# Side-chain changes in a minibinder against a DUF4242 domain-containing protein

Target, from a DUF4242 domain-containing protein: MGRYVIERELPGAGELDEQQLHDISARSNEVLAGMSHIEWVQSWVTDDKLYCVYDAANPEDIAEHARQGGFPCDRVSPVTGTISPETGR

Starting minibinder, 94 residues: HYTSRQKSVLNRIEDRAEKAYEGVKDMFKIYKKFSKKRLTYLVEKQIKQFDDFIKSLLKKNGLGSKDSFDEVKDDVLKRRNKFAKNLNELLAKQ

A model of the two together, with the target as the first chain:
Amino acid sequence: MGRYVIERELPGAGELDEQQLHDISARSNEVLAGMSHIEWVQSWVTDDKLYCVYDAANPEDIAEHARQGGFPCDRVSPVTGTISPETGR
Amino acid sequence: HYTSRQKSVLNRIEDRAEKAYEGVKDMFKIYKKFSKKRLTYLVEKQIKQFDDFIKSLLKKNGLGSKDSFDEVKDDVLKRRNKFAKNLNELLAKQ
């Protein structure tokens, strides 16, 4: 299992209301239920872009999840490390 | 007459096109209030992502060279173009 950051250009994403965000999330969960060795961790929604974090054994499954869900998948970047305020102490 | 590998690739393209089409259709239900320009962007993105999938699938199955692709080209393009046509028809109904 590796961790990946996914960038999704989604014009108007910041205009989605709570019901629309629920429905997108439910769609993602439906697609994931038919897949194995891929786990959604968290997503951040901004004005026109989503930043999503997934754990996956094979990053091709991240691309397949996007295709089946109808989601943009503009960039998939492997996480090679993390830093925080704690790292600098 | 195609080999088992060629048939498997063509069937995989068709199966994944059906699943990707349903994904876009569901996203359109969620994005109903979005402009046609934004929905057009989603269709164009999905077609590009599907083209990338086809290229990767062909390469992984030894069908990425010009000569090997030419053996399946018409049926690959038929399935790709049907997917693109179906998405554009969905967009036109918006």

The binder meets the target with two helices and the loop between them. At the center of the site is the target's G70–C73 loop, surrounded by binder M27, L42, Q46 and Q49. To one side, binder I30, Y31 and F34 cover a largely nonpolar patch that includes target L10, L16 and I24. To the other lies a polar target helix bearing E60, E64, R67 and Q68.

All structures and effects described here are computed predictions, and real binding may differ. Each design is compared with the parent, the best sequence up to that point.

## Design 1: K19L+I30V

Here's what K19L+I30V does to this binder: it sharply lowers predicted affinity. Leucine 19 still rests against target Q68, while valine 30, one carbon shorter than isoleucine, keeps target Q20 and I24 but loses target D23. These modest changes hardly explain so large a drop, and neither mutation can be singled out. The starting sequence remains the parent.

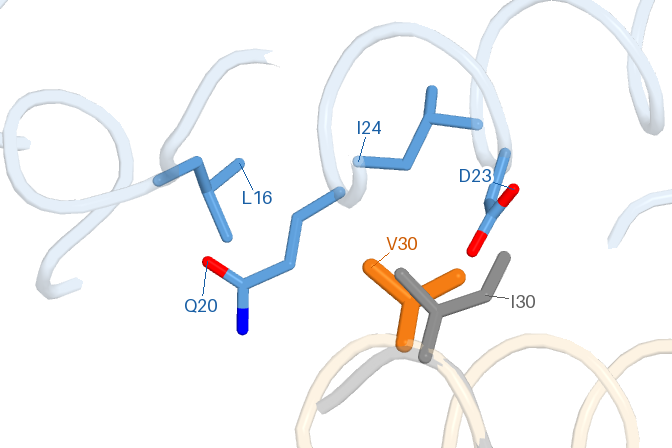
Binder I30V, with the old side chain in gray, the new one in orange, and target L16, Q20, D23 and I24 in blue. The close-ups each come from a single predicted structure, whose polar contacts are dashed; a bond that most other predictions lack is treated as absent in the text.

## Design 2: M27W+R38Y

For M27W+R38Y, the predicted effect is strongly unfavorable for binding. In the parent, M27 lies against target G70 and F71, and R38 forms a salt bridge with target E15. The mutant cannot be placed reliably on the target. A bulky indole may crowd the center, and tyrosine cannot supply arginine's charge, so either could be responsible.

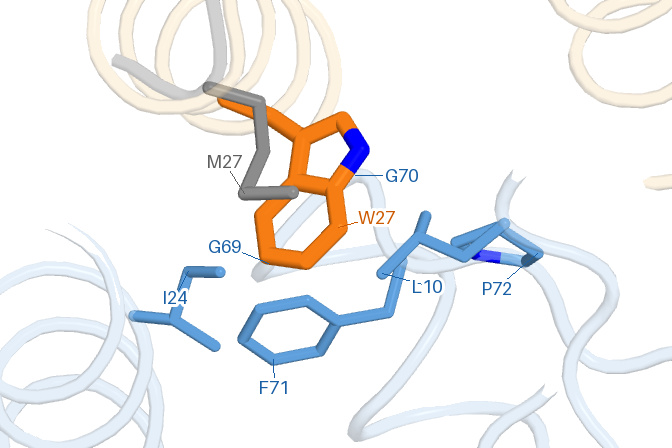
Binder M27W among target L10, I24 and G69–P72.

## Design 3: V24F

V24F in the binder is expected to leave affinity for the target about intact. Valine only grazes target G70, whereas phenylalanine settles against it, but binder D26 loses its packing with target R27. The extra bulk brings no evident benefit and is not kept.

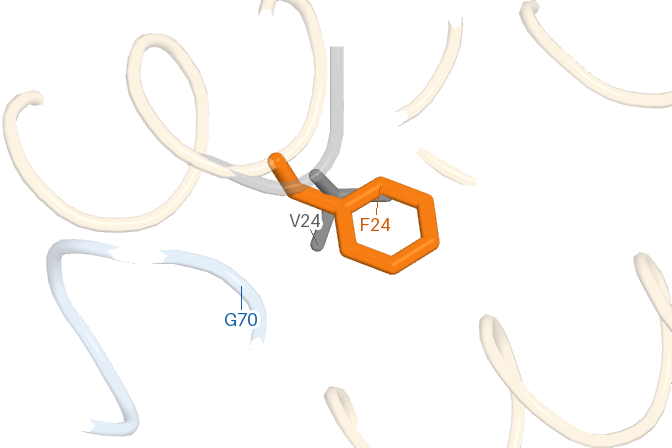
Binder V24F beside target G70.

## Design 4: E22Y+G23S

E22Y+G23S is likely a major setback. Both original residues skim target R27, and binder G23 also lies close to target Q68, G69 and G70. No dependable complex emerges for the mutant. I suspect that glycine permits an approach too close even for serine, though the tyrosine may contribute.

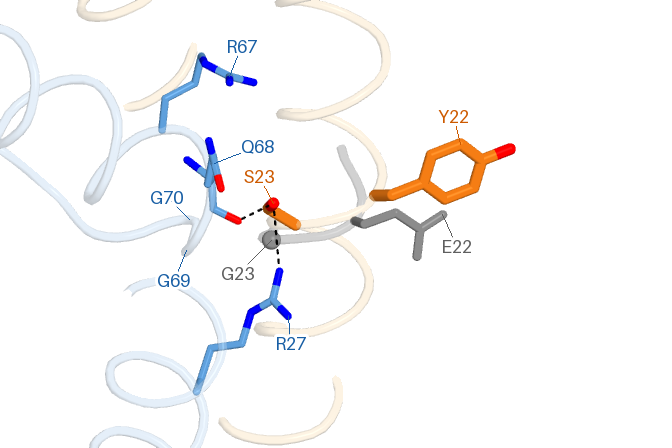
Binder E22Y+G23S near target R27 and R67–G70.

## Design 5: M27F+Y31Q

M27F+Y31Q lowers predicted affinity steeply and leaves the binding mode uncertain. A rigid ring replaces the flexible methionine beside target G70 and F71, and a polar amide replaces the ring that covers target L10 and L16. Either could plausibly spoil the nonpolar fit.

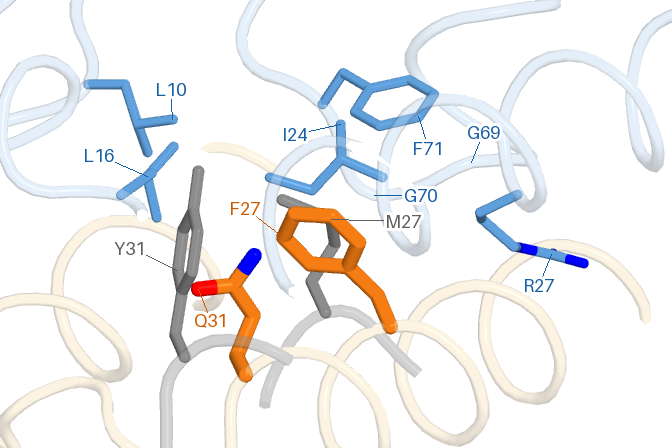
Binder M27F+Y31Q with target L10, L16, I24, G70 and F71.

## Design 6: Q49I+F50K

The computed effect of Q49I+F50K is very unfavorable for binding. The parent's Q49 hydrogen-bonds to the backbone of target F71 and C73, which an isoleucine side chain cannot do. Binder F50 only brushes target R67, so lysine there might instead disturb the binder's own packing. Without a trustworthy model of the mutant complex, both explanations remain inferences.

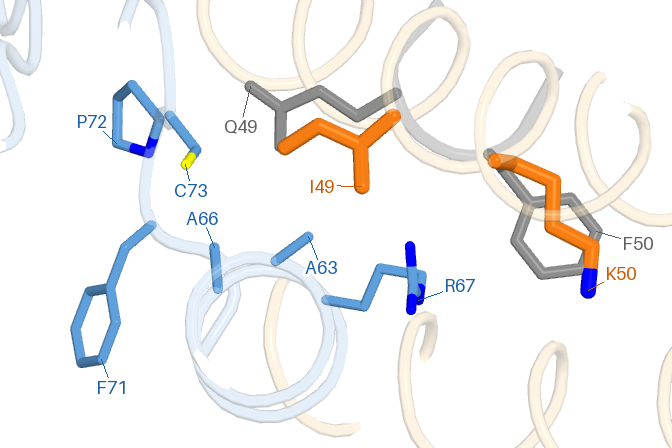
Binder Q49I+F50K with target A66, R67 and F71–C73.

## Design 7: M27Y+R38M

M27Y+R38M is expected to weaken binding greatly, and again the binder finds no convincing placement. Methionine at 38 gives up the charge that pairs with target E15. All three aromatic replacements of binder M27 have now fared badly, suggesting limited room near target G70 and F71, although each comes with a second mutation.

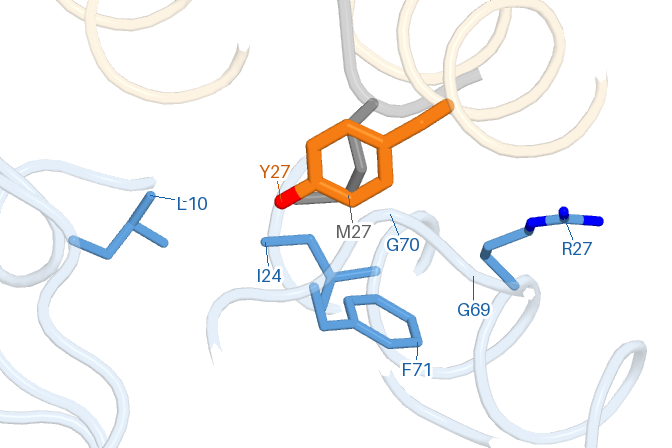
Binder M27Y with target L10, I24, R27 and G69–F71.

## Design 8: Q46M

Q46M is likely a large improvement. Glutamine touches target G70 and hydrogen-bonds to the backbone of target F71. Methionine gives up that bond but lies along target G70, F71 and P72, and binder M27 now reaches target I24. A flexible nonpolar chain probably suits this surface better than an amide, which is costly to strip of water. This design becomes the parent.

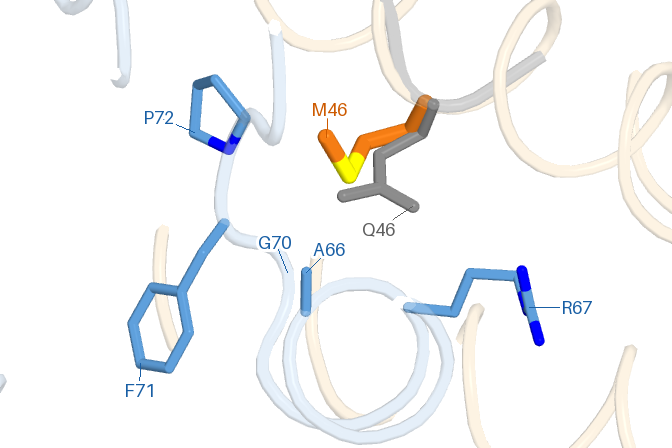
Binder Q46M with target A66, R67 and G70–P72.

## Design 9: K60E

Here's what K60E does to the new parent: it leaves predicted affinity about the same. A salt bridge with target E60 gives way to two neighboring negative charges. The reversal seems to cost little, perhaps because water screens this edge of the interface. The parent keeps K60.

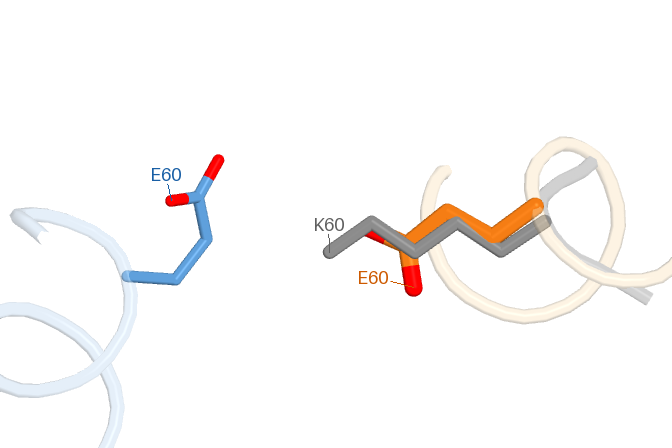
Binder K60E opposite target E60.

## Design 10: D26S+K33N

For D26S+K33N, the modelled effect is favorable for binding. Serine 26 retains only a glancing contact with target R27, while asparagine 33 hydrogen-bonds to target Q20, where lysine has no stable partner. Target I24 also trades its contact with binder M27 for one with Y31. The new hydrogen bond is an attractive explanation, but neither mutation is tested alone. Both are carried forward.

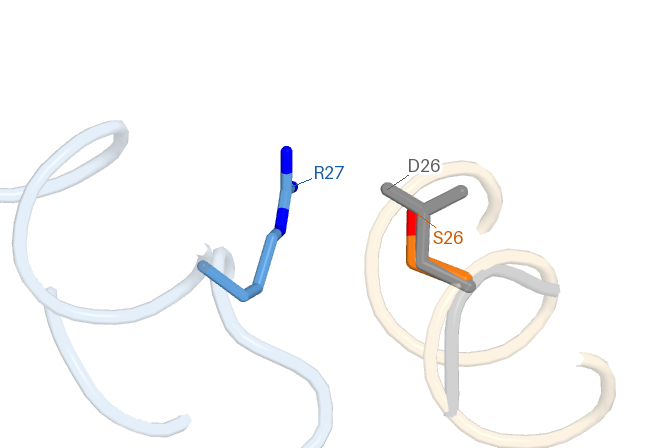
Binder D26S beside target R27.

## Design 11: R16H+R38T

R16H+R38T in the binder is expected to reduce affinity severely. Histidine 16 still touches target E64, with a hydrogen bond in place of the salt bridge. Threonine 38 loses the bridge to target E15 and most of the contact with target P11, and binder N33 lets go of target Q20. This pair alone cannot tell us which arginine matters more.

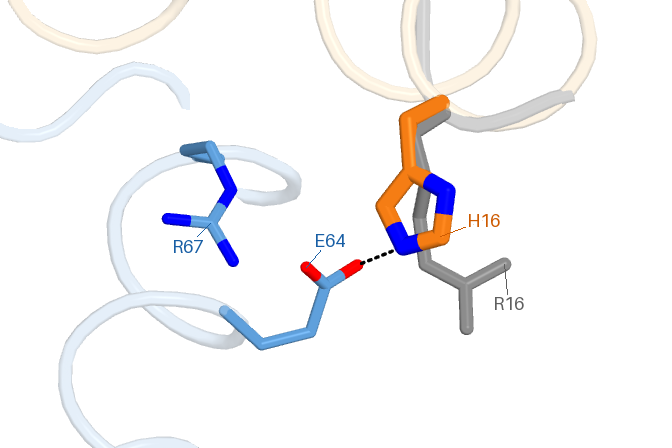
Binder R16H with target E64 and R67.

## Design 12: R16E

R16E is likely a wash. The glutamate sits near the like charge of target E64 but finds a new salt bridge with target R67, which may compensate. Such tolerance at position 16 points toward R38T as the costlier half of design 11, without proving it. R16 stays in the parent.

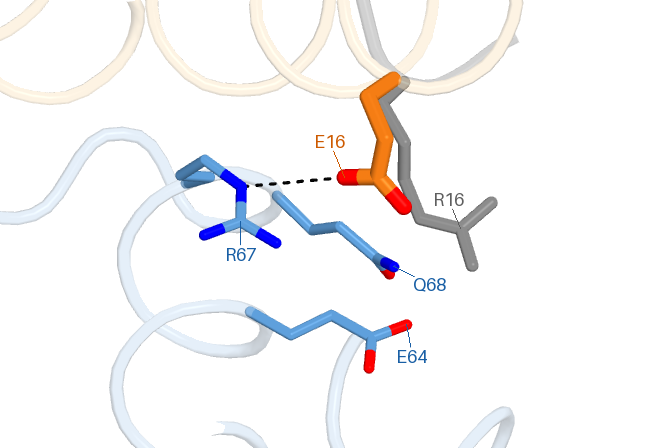
Binder R16E with target E64, R67 and Q68.

## Design 13: G23D

G23D causes a steep fall in predicted affinity, with no reliable bound arrangement. Here the binder's glycine is changed alone. It lies close to target R27 and Q68–G70, and although aspartate could in principle pair with that arginine, there is probably no room for a side chain. That reading also fits design 4.

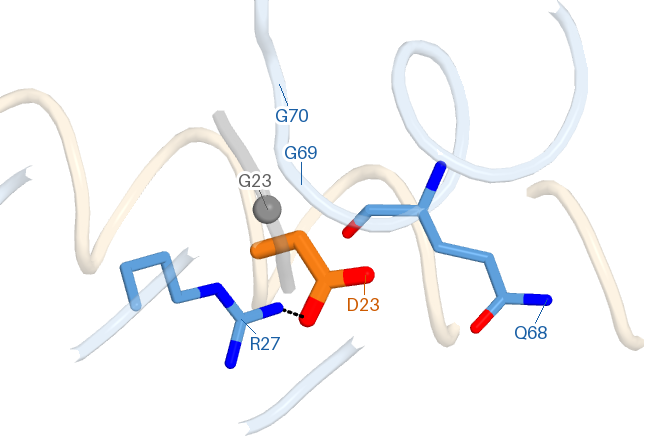
Binder G23D with target R27 and Q68–G70.

## Design 14: Y31R+F53R

The predicted effect of Y31R+F53R is strongly unfavorable for binding. Arginine 31 keeps target L10 but loses L16 and I24, and brings a charge to a nonpolar patch. Arginine 53 gains salt bridges with target E60 and E64, yet sits close to the positive target R67, while binder K60 loses its own bridge. The new ion pairs apparently cannot cover these costs.

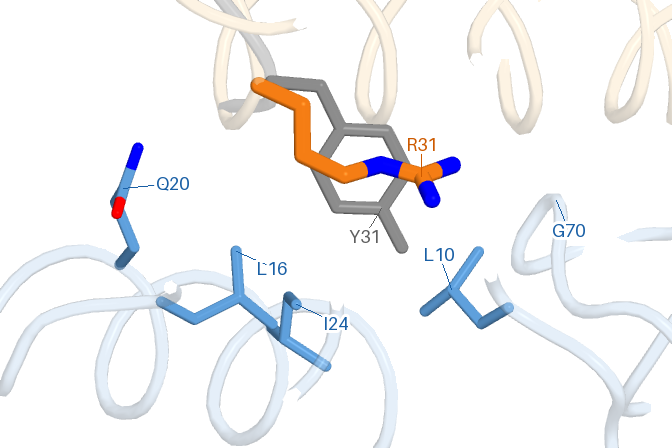
Binder Y31R among target L10, L16, Q20 and I24.

## Design 15: A20Y+Y31L

A20Y+Y31L is expected to raise affinity for the target. Alanine 20 scarcely reaches the target's polar helix, whereas tyrosine lies across its E64, R67 and Q68 and hydrogen-bonds to the first two. Leucine 31 makes only light contact with the nonpolar patch, and binder M27 regains target I24. The contacts suggest that Y20 supplies the gain, though it is not tested separately. Both mutations enter the parent.

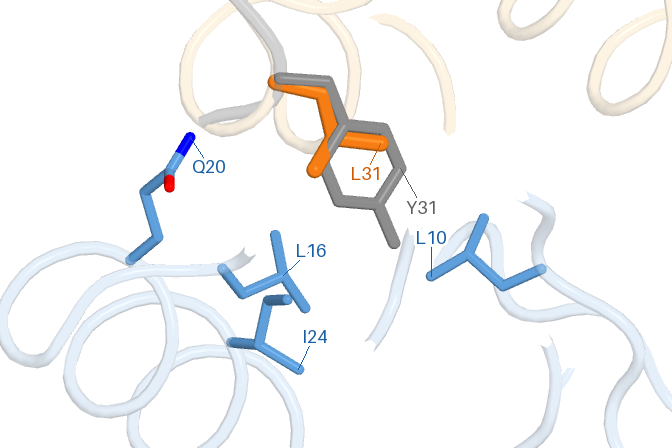
Binder Y31L with target L10, L16, Q20 and I24.

## Design 16: G23F+M46R

G23F+M46R is likely a serious setback. The binder shifts, neither new side chain holds a stable target contact, and binder K19 and Y20 lose target Q68 and E64, respectively. A ring in the glycine's narrow space and a charge at methionine's nonpolar seat could each dislodge it. The parent stands.

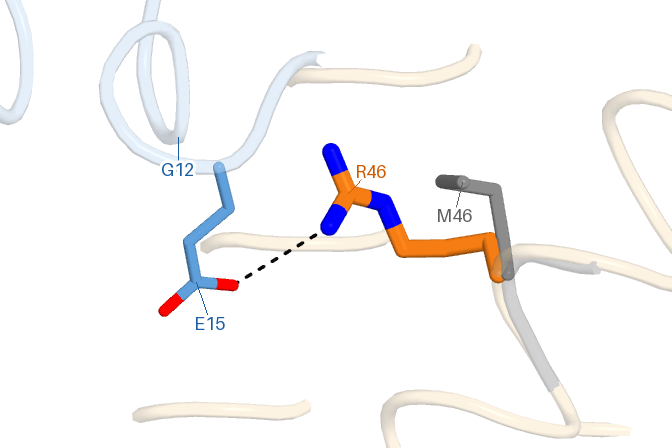
Binder M46R, with the old binder superposed on the new pose and target G12 and E15 drawn.

## The best design

Design 15 ranks best overall. It carries A20Y+D26S+Y31L+K33N+Q46M, has a confidently modelled interface, and is predicted to bind far better than the start.

Its sequence: HYTSRQKSVLNRIEDRAEKYYEGVKSMFKILKNFSKKRLTYLVEKMIKQFDDFIKSLLKKNGLGSKDSFDEVKDDVLKRRNKFAKNLNELLAKQ

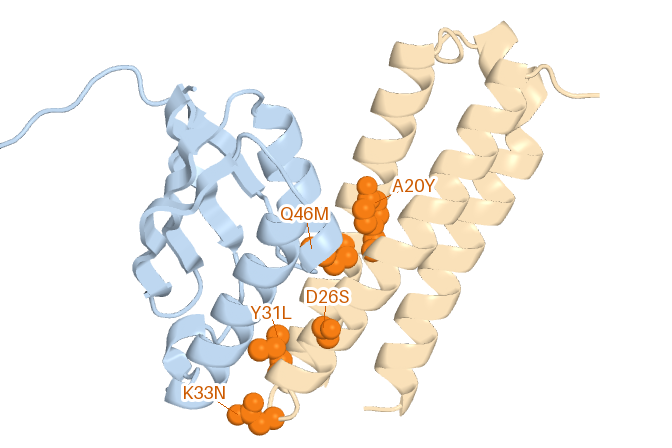
The final complex, with the target in pale blue, the binder in pale orange, and side chains that differ from the start as orange spheres.

## What this target wants from a binder

The predictions favor a close, mostly nonpolar fit around target G70–P72. The clearest evidence, from single mutations, supports methionine at binder position 46 and glycine at 23. Paired mutations suggest keeping a flexible M27, Q49 for its bonds to the target backbone, I30 against the target's Q20–I24 stretch, and R38 to reach target P11 and E15. The favored sequence also lays Y20 across the polar helix, offers N33 to target Q20, and keeps position 31 hydrophobic.

The same predictions argue against side chains at binder position 23 and, less directly, against aromatics at 27, strongly polar residues at 31 and charge at 46. Reversing the charge at 16 or 60 changes little, so predicted binding seems to depend more on the central fit than on those two peripheral salt bridges.